The target is a VapC family toxin from a type II toxin-antitoxin system of Actinomycetes. Its binding site combines a helix with nearby strands and loops, setting hydrophobic side chains among several arginines.

Target sequence: MAGRRVAGDGTLVLDSEGLSKLVSGDARARSYLEIARGRRARVVVSAITLTEVLRGGAGDVLVHRVLSRIAIVPVSAEIARAAGELLGATGLSGHRCAIDAVVAATALDLARPVVILTSDPDDLNQLVDEPERPKHERVVVRHV

Starting design, a 78-residue minibinder: SKKKREENKEKILKILRKIVKKEPGAKQELFDFVDELRENVPDFEDIVWEAIEEILKSPNLDREFYNFLDPLALHVQD

Computed backbone of the complex, before any changes:
């Protein structure tokens, strides 16, 4: 179970690309993690991201080391439904974008402010778009 | 040039230190300098992030400073 957080501290979400950058020691990804921890923000991945990055072998050792420092958010039926609704609203391909949609739906449900780290922001930007919400409260996608 | 790149990084660091000390106007000074770098320096984003990496090594940074780094990162990305 992830540790308790004060409302308003926010959340840093890593997709598979953000997690992989952190595992490989990318300086910008490490800086984002340091900033998140200094703000006392929660650092998370969706459980769906584990299906992208883990294969059950010795190559997973570095990934497990990083994951030991990060909360894993399960994919509930409610999140899965929300992800489907995001795909419907954006017109993005469910076959191609299902994982991104789960990440987006998860981020939209987490304590704000929320930042998503990815190396491919285009689809996530569409999926998390909230034009009706004040700009400073929106989920932000950052390229790493 | 390499010397000019280092001078730009040091200026960012100087302004970041003013922000750590909470000097009035320092946040706007940094945004203005980042805008100047954006127009004139092709690798400005890397220079700003190198300065961020260095200031993060400083002792006694408070939560307000870490919170400021979010809008800075967004400004650099735009």
């Amino acid at each position: 179970m992830a540790g308790r957080r004060v409302a308003g501290d926010g959340t840093l979400v890593l997709d598979s690309e953000g997690l992989s950058k952190l595992v490989s020691g990318d300086a910008r990804a490490r800086s984002y993690l340091e900033i998140a921890r200094g703000r006392r923000a929660r650092v998370v991945v969706s459980a769906i991201t584990l299906t992208e990055v883990l294969r059950g072998g010795a190559g997973d050792v570095l990934v497990h080391r990083v994951l030991s420092r990060i909360a894993i958010v399960p994919v509930s039926a409610e999140i899965a439904r929300a992800a489907g609704e995001l795909l419907g609203a954006t017109g993005l391909s469910g076959h191609r974008c299902a994982i991104d949609a789960v990440v987006a739906a998860t981020a939209l449900d987490l304590a704000r402010p929320v930042v998503i780290l990815t190396s491919d922001p285009d689809d996530l930007n569409q999926l998390v778009d909230e034009p009706e919400r004040p700009k400073h409260e929106r989920v932000v996608v950052r390229h790493v | 040039s390499k010397k000019k790149r280092e001078e730009n990084k040091e200026k960012i660091l100087k302004i970041l230190r003013k922000i750590v000390k909470k000097e009035p106007g320092a946040k706007q000074e940094l945004f203005d300098f980042v805008d100047e770098l954006r127009e004139n320096v092709p690798d400005f984003e890397d220079i700003v992030w190198e300065a961020i990496e260095e200031i993060l090594k400083s002792p006694n940074l408070d939560r307000e400073f870490y919170n400021f780094l979010d809008p800075l990162a967004l400004h650099v990305q735009d």

The binder met this site with its third and fourth helices. All structures and binding effects described here were computed, not measured. Each mutant was made from, and compared with, the best design so far, called the working design.

Y66K replaced binder Tyr66, which lay against target Gly38 from the fourth helix. The predicted binding outcome was a large loss. The mutant could not be placed reliably, but lysine may cover the backbone exposed at a glycine less well than a flat ring.

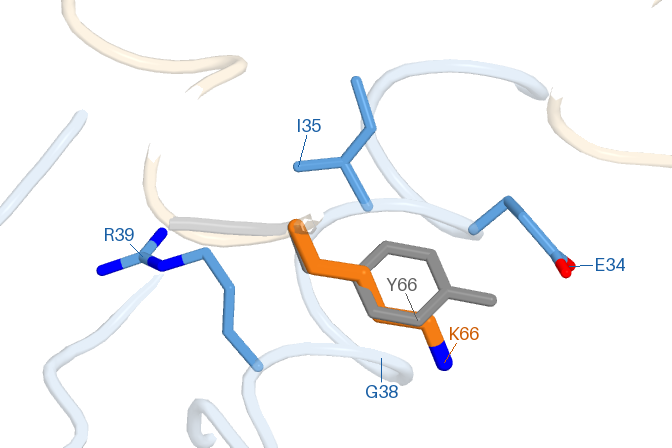
Y66K overlaid on the working design's pose, with the old side chain gray, the new one orange, and target Glu34, Ile35, Gly38 and Arg39 blue. Each close-up shows one of several predicted models, with close polar atoms joined by dashes; a bond that most other predictions lack is treated as absent in the text.

R63M+A73Q changed two fourth-helix residues. Binder Arg63 formed a salt bridge with target Asp9, leaned on target Arg39 and hydrogen-bonded to its backbone, while binder Ala73 grazed target Tyr32 and Arg142. The prediction: a worse binder. Its pose was uncertain, and either substitution could have been responsible.

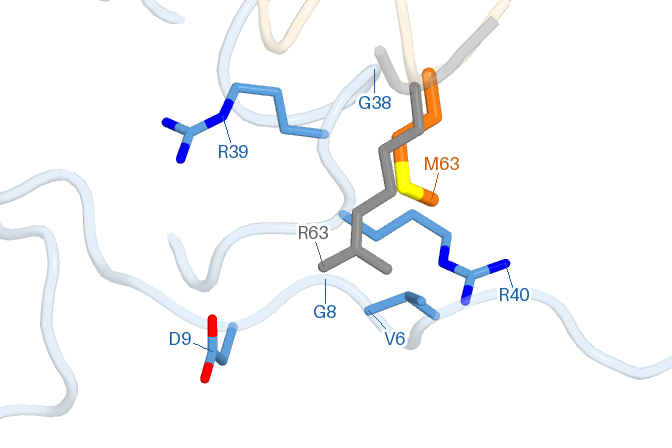
R63M near target Asp9, Arg39 and Arg40.

Y66T exchanged the ring over target Gly38 for threonine. There was reason to expect much weaker binding. No dependable pose emerged, though a short, branched side chain plausibly could not cover the same surface.

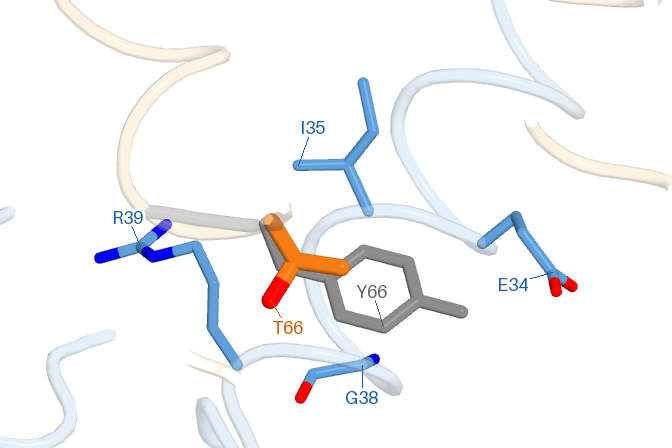
Y66T overlaid on the working design's pose, near target Ile35 and Gly38.

W49F shrank the binder's third-helix Trp49, which touched target Arg28, Ser31, Tyr32 and Ile35. Engagement was predicted to be greatly enhanced, and this became the working design. Phenylalanine kept only the Arg28 and Tyr32 contacts. Binder Glu53 gained a salt bridge to target Arg30, and binder Leu74 gained contact with target Val115 and a backbone hydrogen bond to target Arg142, although binder Asn67 and Gln77 lost hydrogen bonds. The smaller ring may have let the helices settle more favorably.

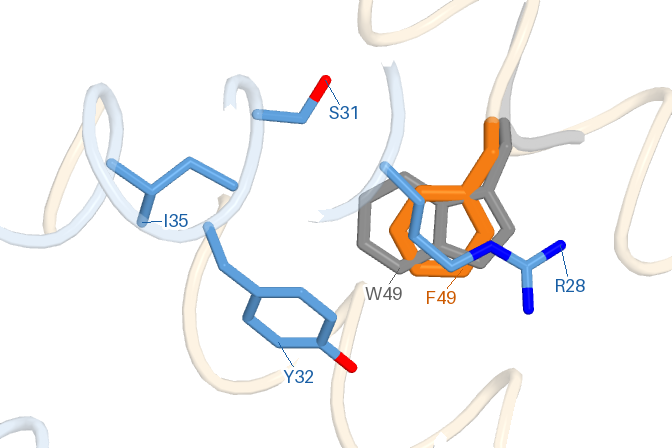
W49F among target Arg28, Ser31, Tyr32 and Ile35.

D70E lengthened the binder's fourth-helix Asp70, which now rested against target Arg39 without a salt bridge. Modelled affinity rose, and the substitution was kept. Glutamate formed that bridge, probably through its longer reach, and binder Asn67 regained its hydrogen bond to the same arginine.

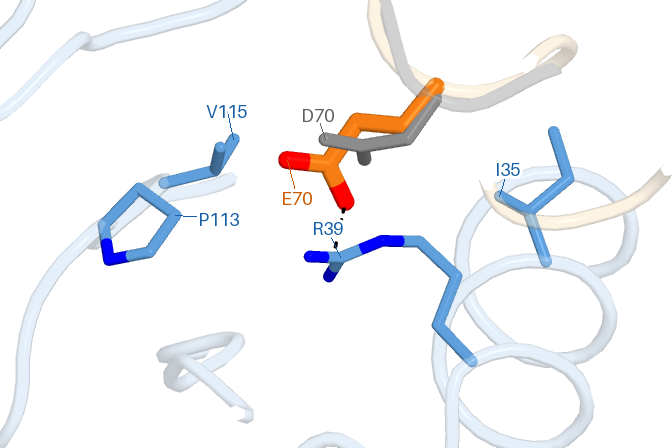
D70E near target Ile35, Arg39 and Val115.

E45Y replaced the binder's third-helix Glu45, a salt-bridge partner of target Arg28. The computed outcome was a large loss in binding. Tyrosine lay against that arginine, which lost contact with binder Gln77. Either the missing charge or the added bulk could have mattered.

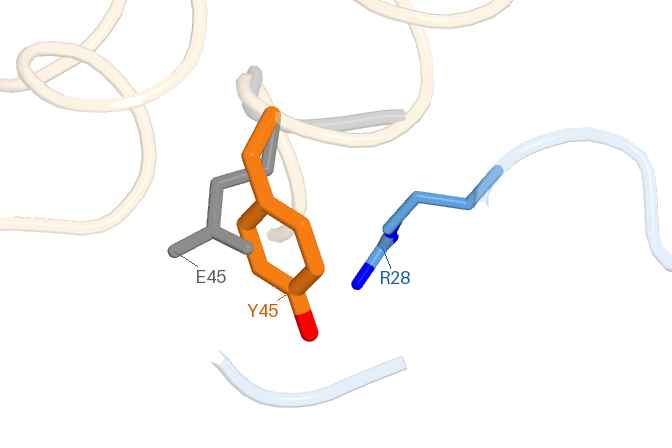
E45Y beside target Arg28.

I52L+L74A altered binder Ile52, which skimmed target Ser31 and Ile35 from the third helix, and binder Leu74, which met target Val115 and Arg142 from the fourth. The prediction: a much worse binder. The new leucine brushed only Ser31, while alanine scarcely reached Arg142 and lost the backbone hydrogen bond. Poorer packing against the target's strands was a plausible cause, though neither substitution was isolated.

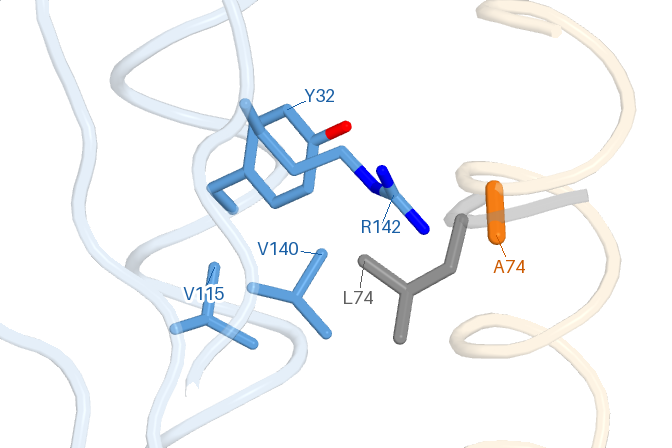
L74A near target Val115, Val140 and Arg142.

Q77W replaced binder Gln77, which contacted target Arg28, Tyr32 and Arg142 from the fourth helix's end, hydrogen-bonding to that tyrosine and the backbone of target His143. Binding was expected to be much weaker. The mutant's placement was unreliable, but a bulky indole probably could not reproduce the amide's hydrogen bonds.

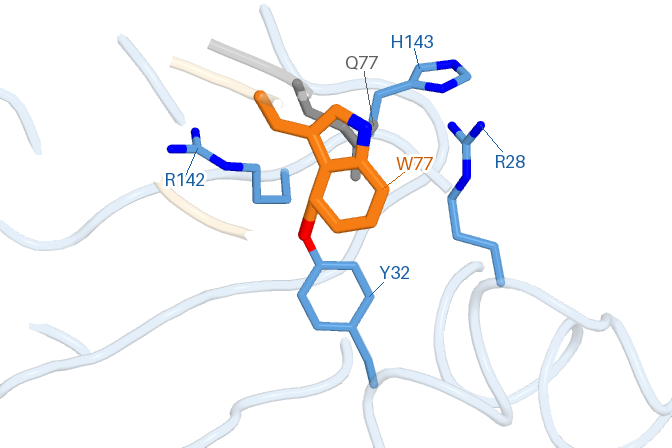
Q77W among target Arg28, Tyr32, Arg142 and His143.

N67D+E70L changed two fourth-helix partners of target Arg39, the hydrogen-bonding Asn67 and the salt-bridging Glu70. Predicted engagement was enhanced, and both substitutions entered the working design. Binder Asp67 took over the salt bridge, binder Leu70 nestled against target Ile35 and Arg39, and binder Leu74 reached target Val140. The pair seemingly preserved charge pairing while adding hydrophobic contact, despite bringing binder Arg63 near the like charge of target Arg39.

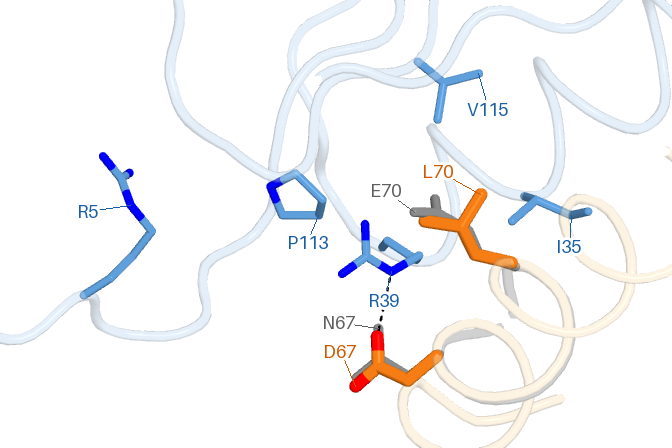
N67D+E70L near target Ile35, Arg39 and Val115.

R63H+L74Q replaced the arginine paired with target Asp9 and the leucine against target Val115, Val140 and Arg142. The modelled result was a large loss in binding. Histidine still touched target Arg39 but made neither the salt bridge nor the backbone hydrogen bond, and glutamine only skirted the strands. Lost charge pairing and a polar group facing valines may both have contributed.

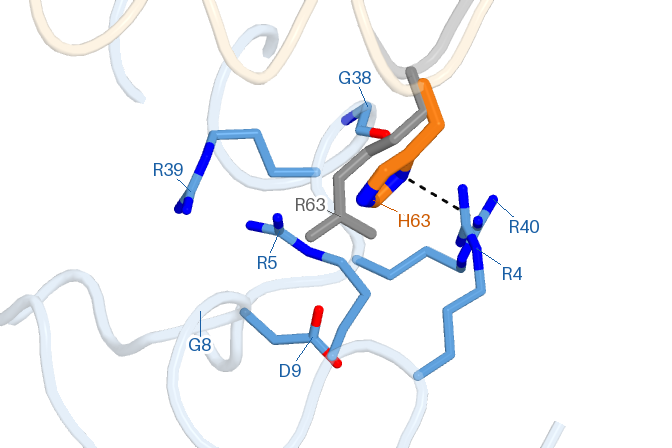
R63H near target Asp9, Arg39 and Arg40.

I52S changed binder Ile52, by then only in glancing contact with target Ser31. The prediction: a much worse binder. Serine made the same faint contact, and mixed shifts elsewhere did not clearly explain the result. Isoleucine may instead support the binder's own fold.

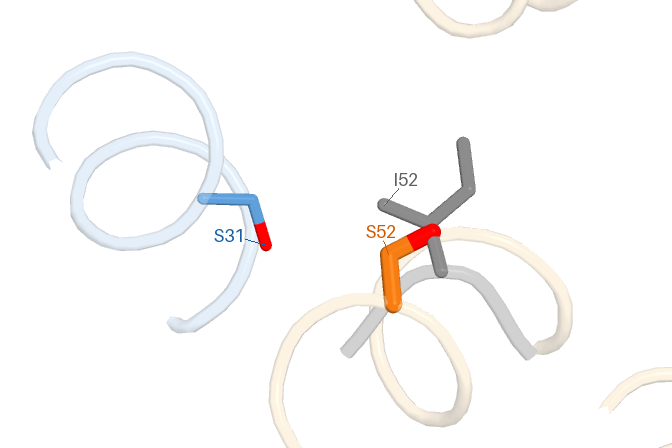
I52S beside target Ser31.

E45F put phenylalanine in place of the glutamate paired with target Arg28. There was reason to expect weaker binding. As with tyrosine, the ring lay against that arginine and binder Gln77 lost touch with it, suggesting that aromatics here disturb neighboring packing.

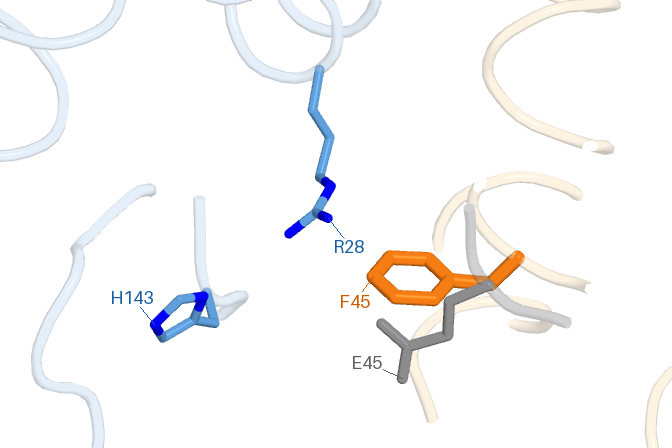
E45F near target Arg28 and His143.

F49W+R63E restored tryptophan where binder Phe49 touched target Arg28 and Tyr32, and reversed the charge facing target Asp9. Engagement was predicted to be severely impaired. Tryptophan regained target Ser31, while glutamate paired with target Arg40 but sat near the negative Asp9. Repulsion there and the return of the larger ring probably both hurt.

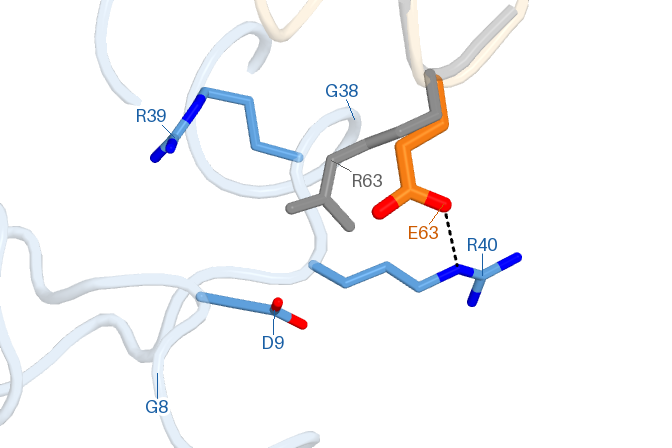
R63E near target Asp9, Arg39 and Arg40.

E45V swapped the glutamate bridging to target Arg28 for valine. Computed affinity held about steady, and the working design was unchanged. Valine hardly reached the arginine, suggesting that this salt bridge was dispensable and that the aromatics had suffered from their bulk.

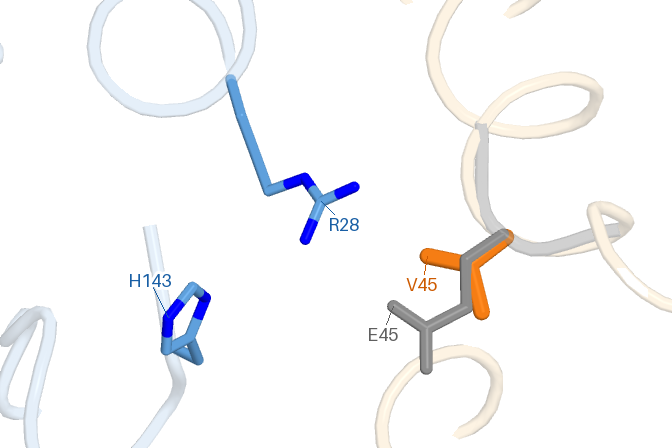
E45V near target Arg28 and His143.

E53L+L70A replaced the binder's third-helix Glu53, now only brushing target Ala27 and Ser31, and binder Leu70, which covered target Ile35 and Arg39. The predicted binding outcome was a loss. The new leucine met target Ala27 and Arg30, but alanine gave up most of its predecessor's contact, and binder Leu56 left target Ser31 and Glu34. The added packing apparently did not repay these losses.

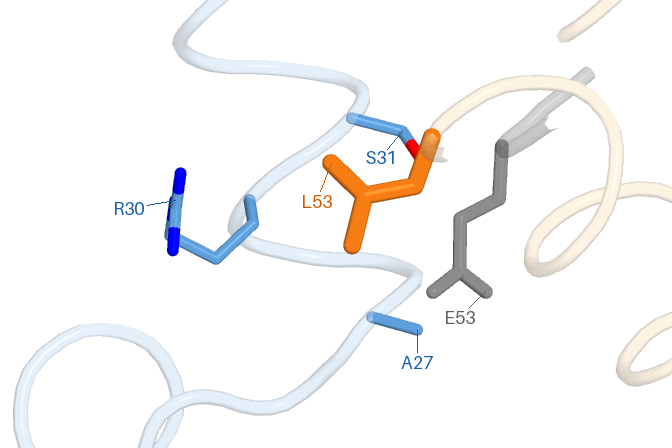
E53L near target Ala27, Arg30 and Ser31.

E45S substituted a small polar residue for the glutamate paired with target Arg28. The prediction: essentially no change in binding, so it was not kept. Serine only grazed the arginine, and binder Leu74 slipped from target Val140, seemingly at little cost.

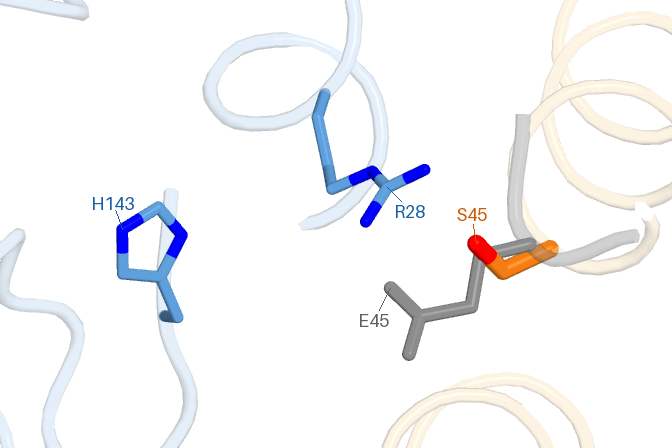
E45S near target Arg28 and His143.

E45A cut the same partner of target Arg28 back to a methyl group. Binding was expected to be neither stronger nor weaker, and glutamate stayed. Alanine made little contact, but binder Asp46 also paired with that arginine in the working design and may have sufficed.

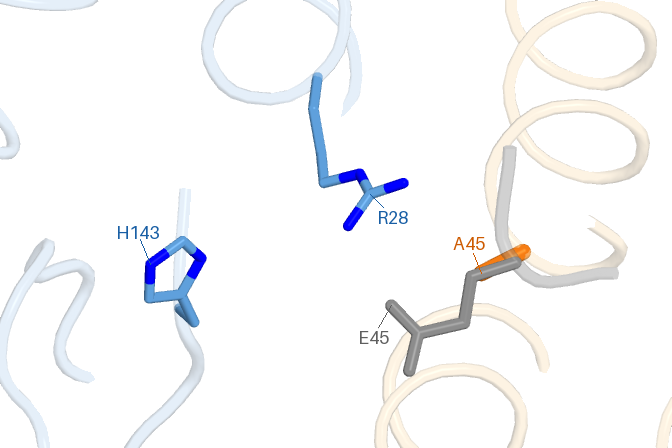
E45A near target Arg28 and His143.

N8R+N60G altered binder Asn8, in the first helix, and binder Asn60, in a loop, neither in steady contact with the target. Predicted engagement was preserved, and the pair was not carried forward. The new residues also stayed off the interface, which probably explained the indifference.

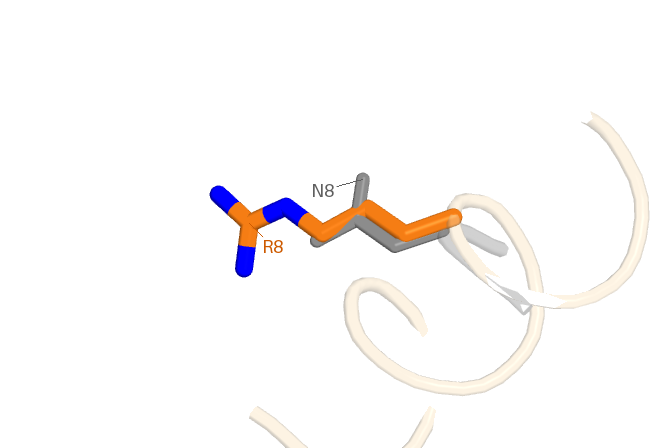
N8R, with no target residue close enough to draw.

L69Y enlarged the binder's fourth-helix Leu69, which sat against target Ile35. Modelled affinity fell sharply. Tyrosine touched target Tyr32 as well as Ile35, but binder Phe49 lost target Tyr32, and binder Leu70 moved from target Ile35 and Arg39 to Val115. The ring seems to have won its contacts by displacing more useful ones.

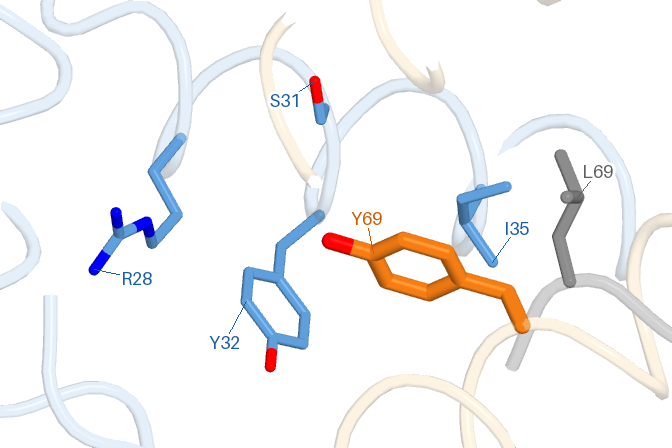
L69Y near target Tyr32 and Ile35.

The best design overall carried W49F+N67D+D70L, with position 70 having passed through glutamate. It was predicted to bind far better than the start, with a confidently modelled interface.

Final sequence: SKKKREENKEKILKILRKIVKKEPGAKQELFDFVDELRENVPDFEDIVFEAIEEILKSPNLDREFYDFLLPLALHVQD

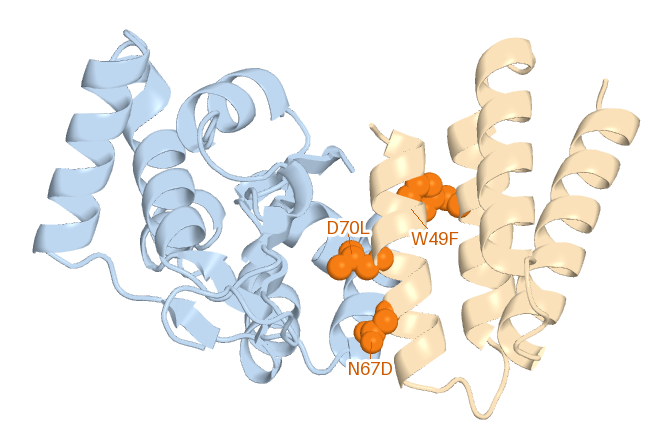
The final complex, with the target pale blue, the binder pale orange, and side chains differing from the start as orange spheres.

Against this target, the predictions favor closely fitted hydrophobic side chains on the binder: Phe49 against target Arg28 and Tyr32, Tyr66 over target Gly38, Leu69 and Leu70 around target Ile35, and probably Leu74 against the strands. They favor polar partners around that core, with Gln77 bonding to target Tyr32 and His143, Arg63 facing target Asp9, and Asp67 facing target Arg39. The evidence for binder Arg63, Asp67, Leu70 and Leu74 came only from paired substitutions. Binder Ile52 appears worth keeping despite its faint contact, whereas position 45 accepts glutamate or a small neutral residue. The predictions disfavor lysine or threonine at binder position 66, serine at 52, and excess bulk in the form of aromatics at 45, tyrosine at 69, or tryptophan at 49 or 77.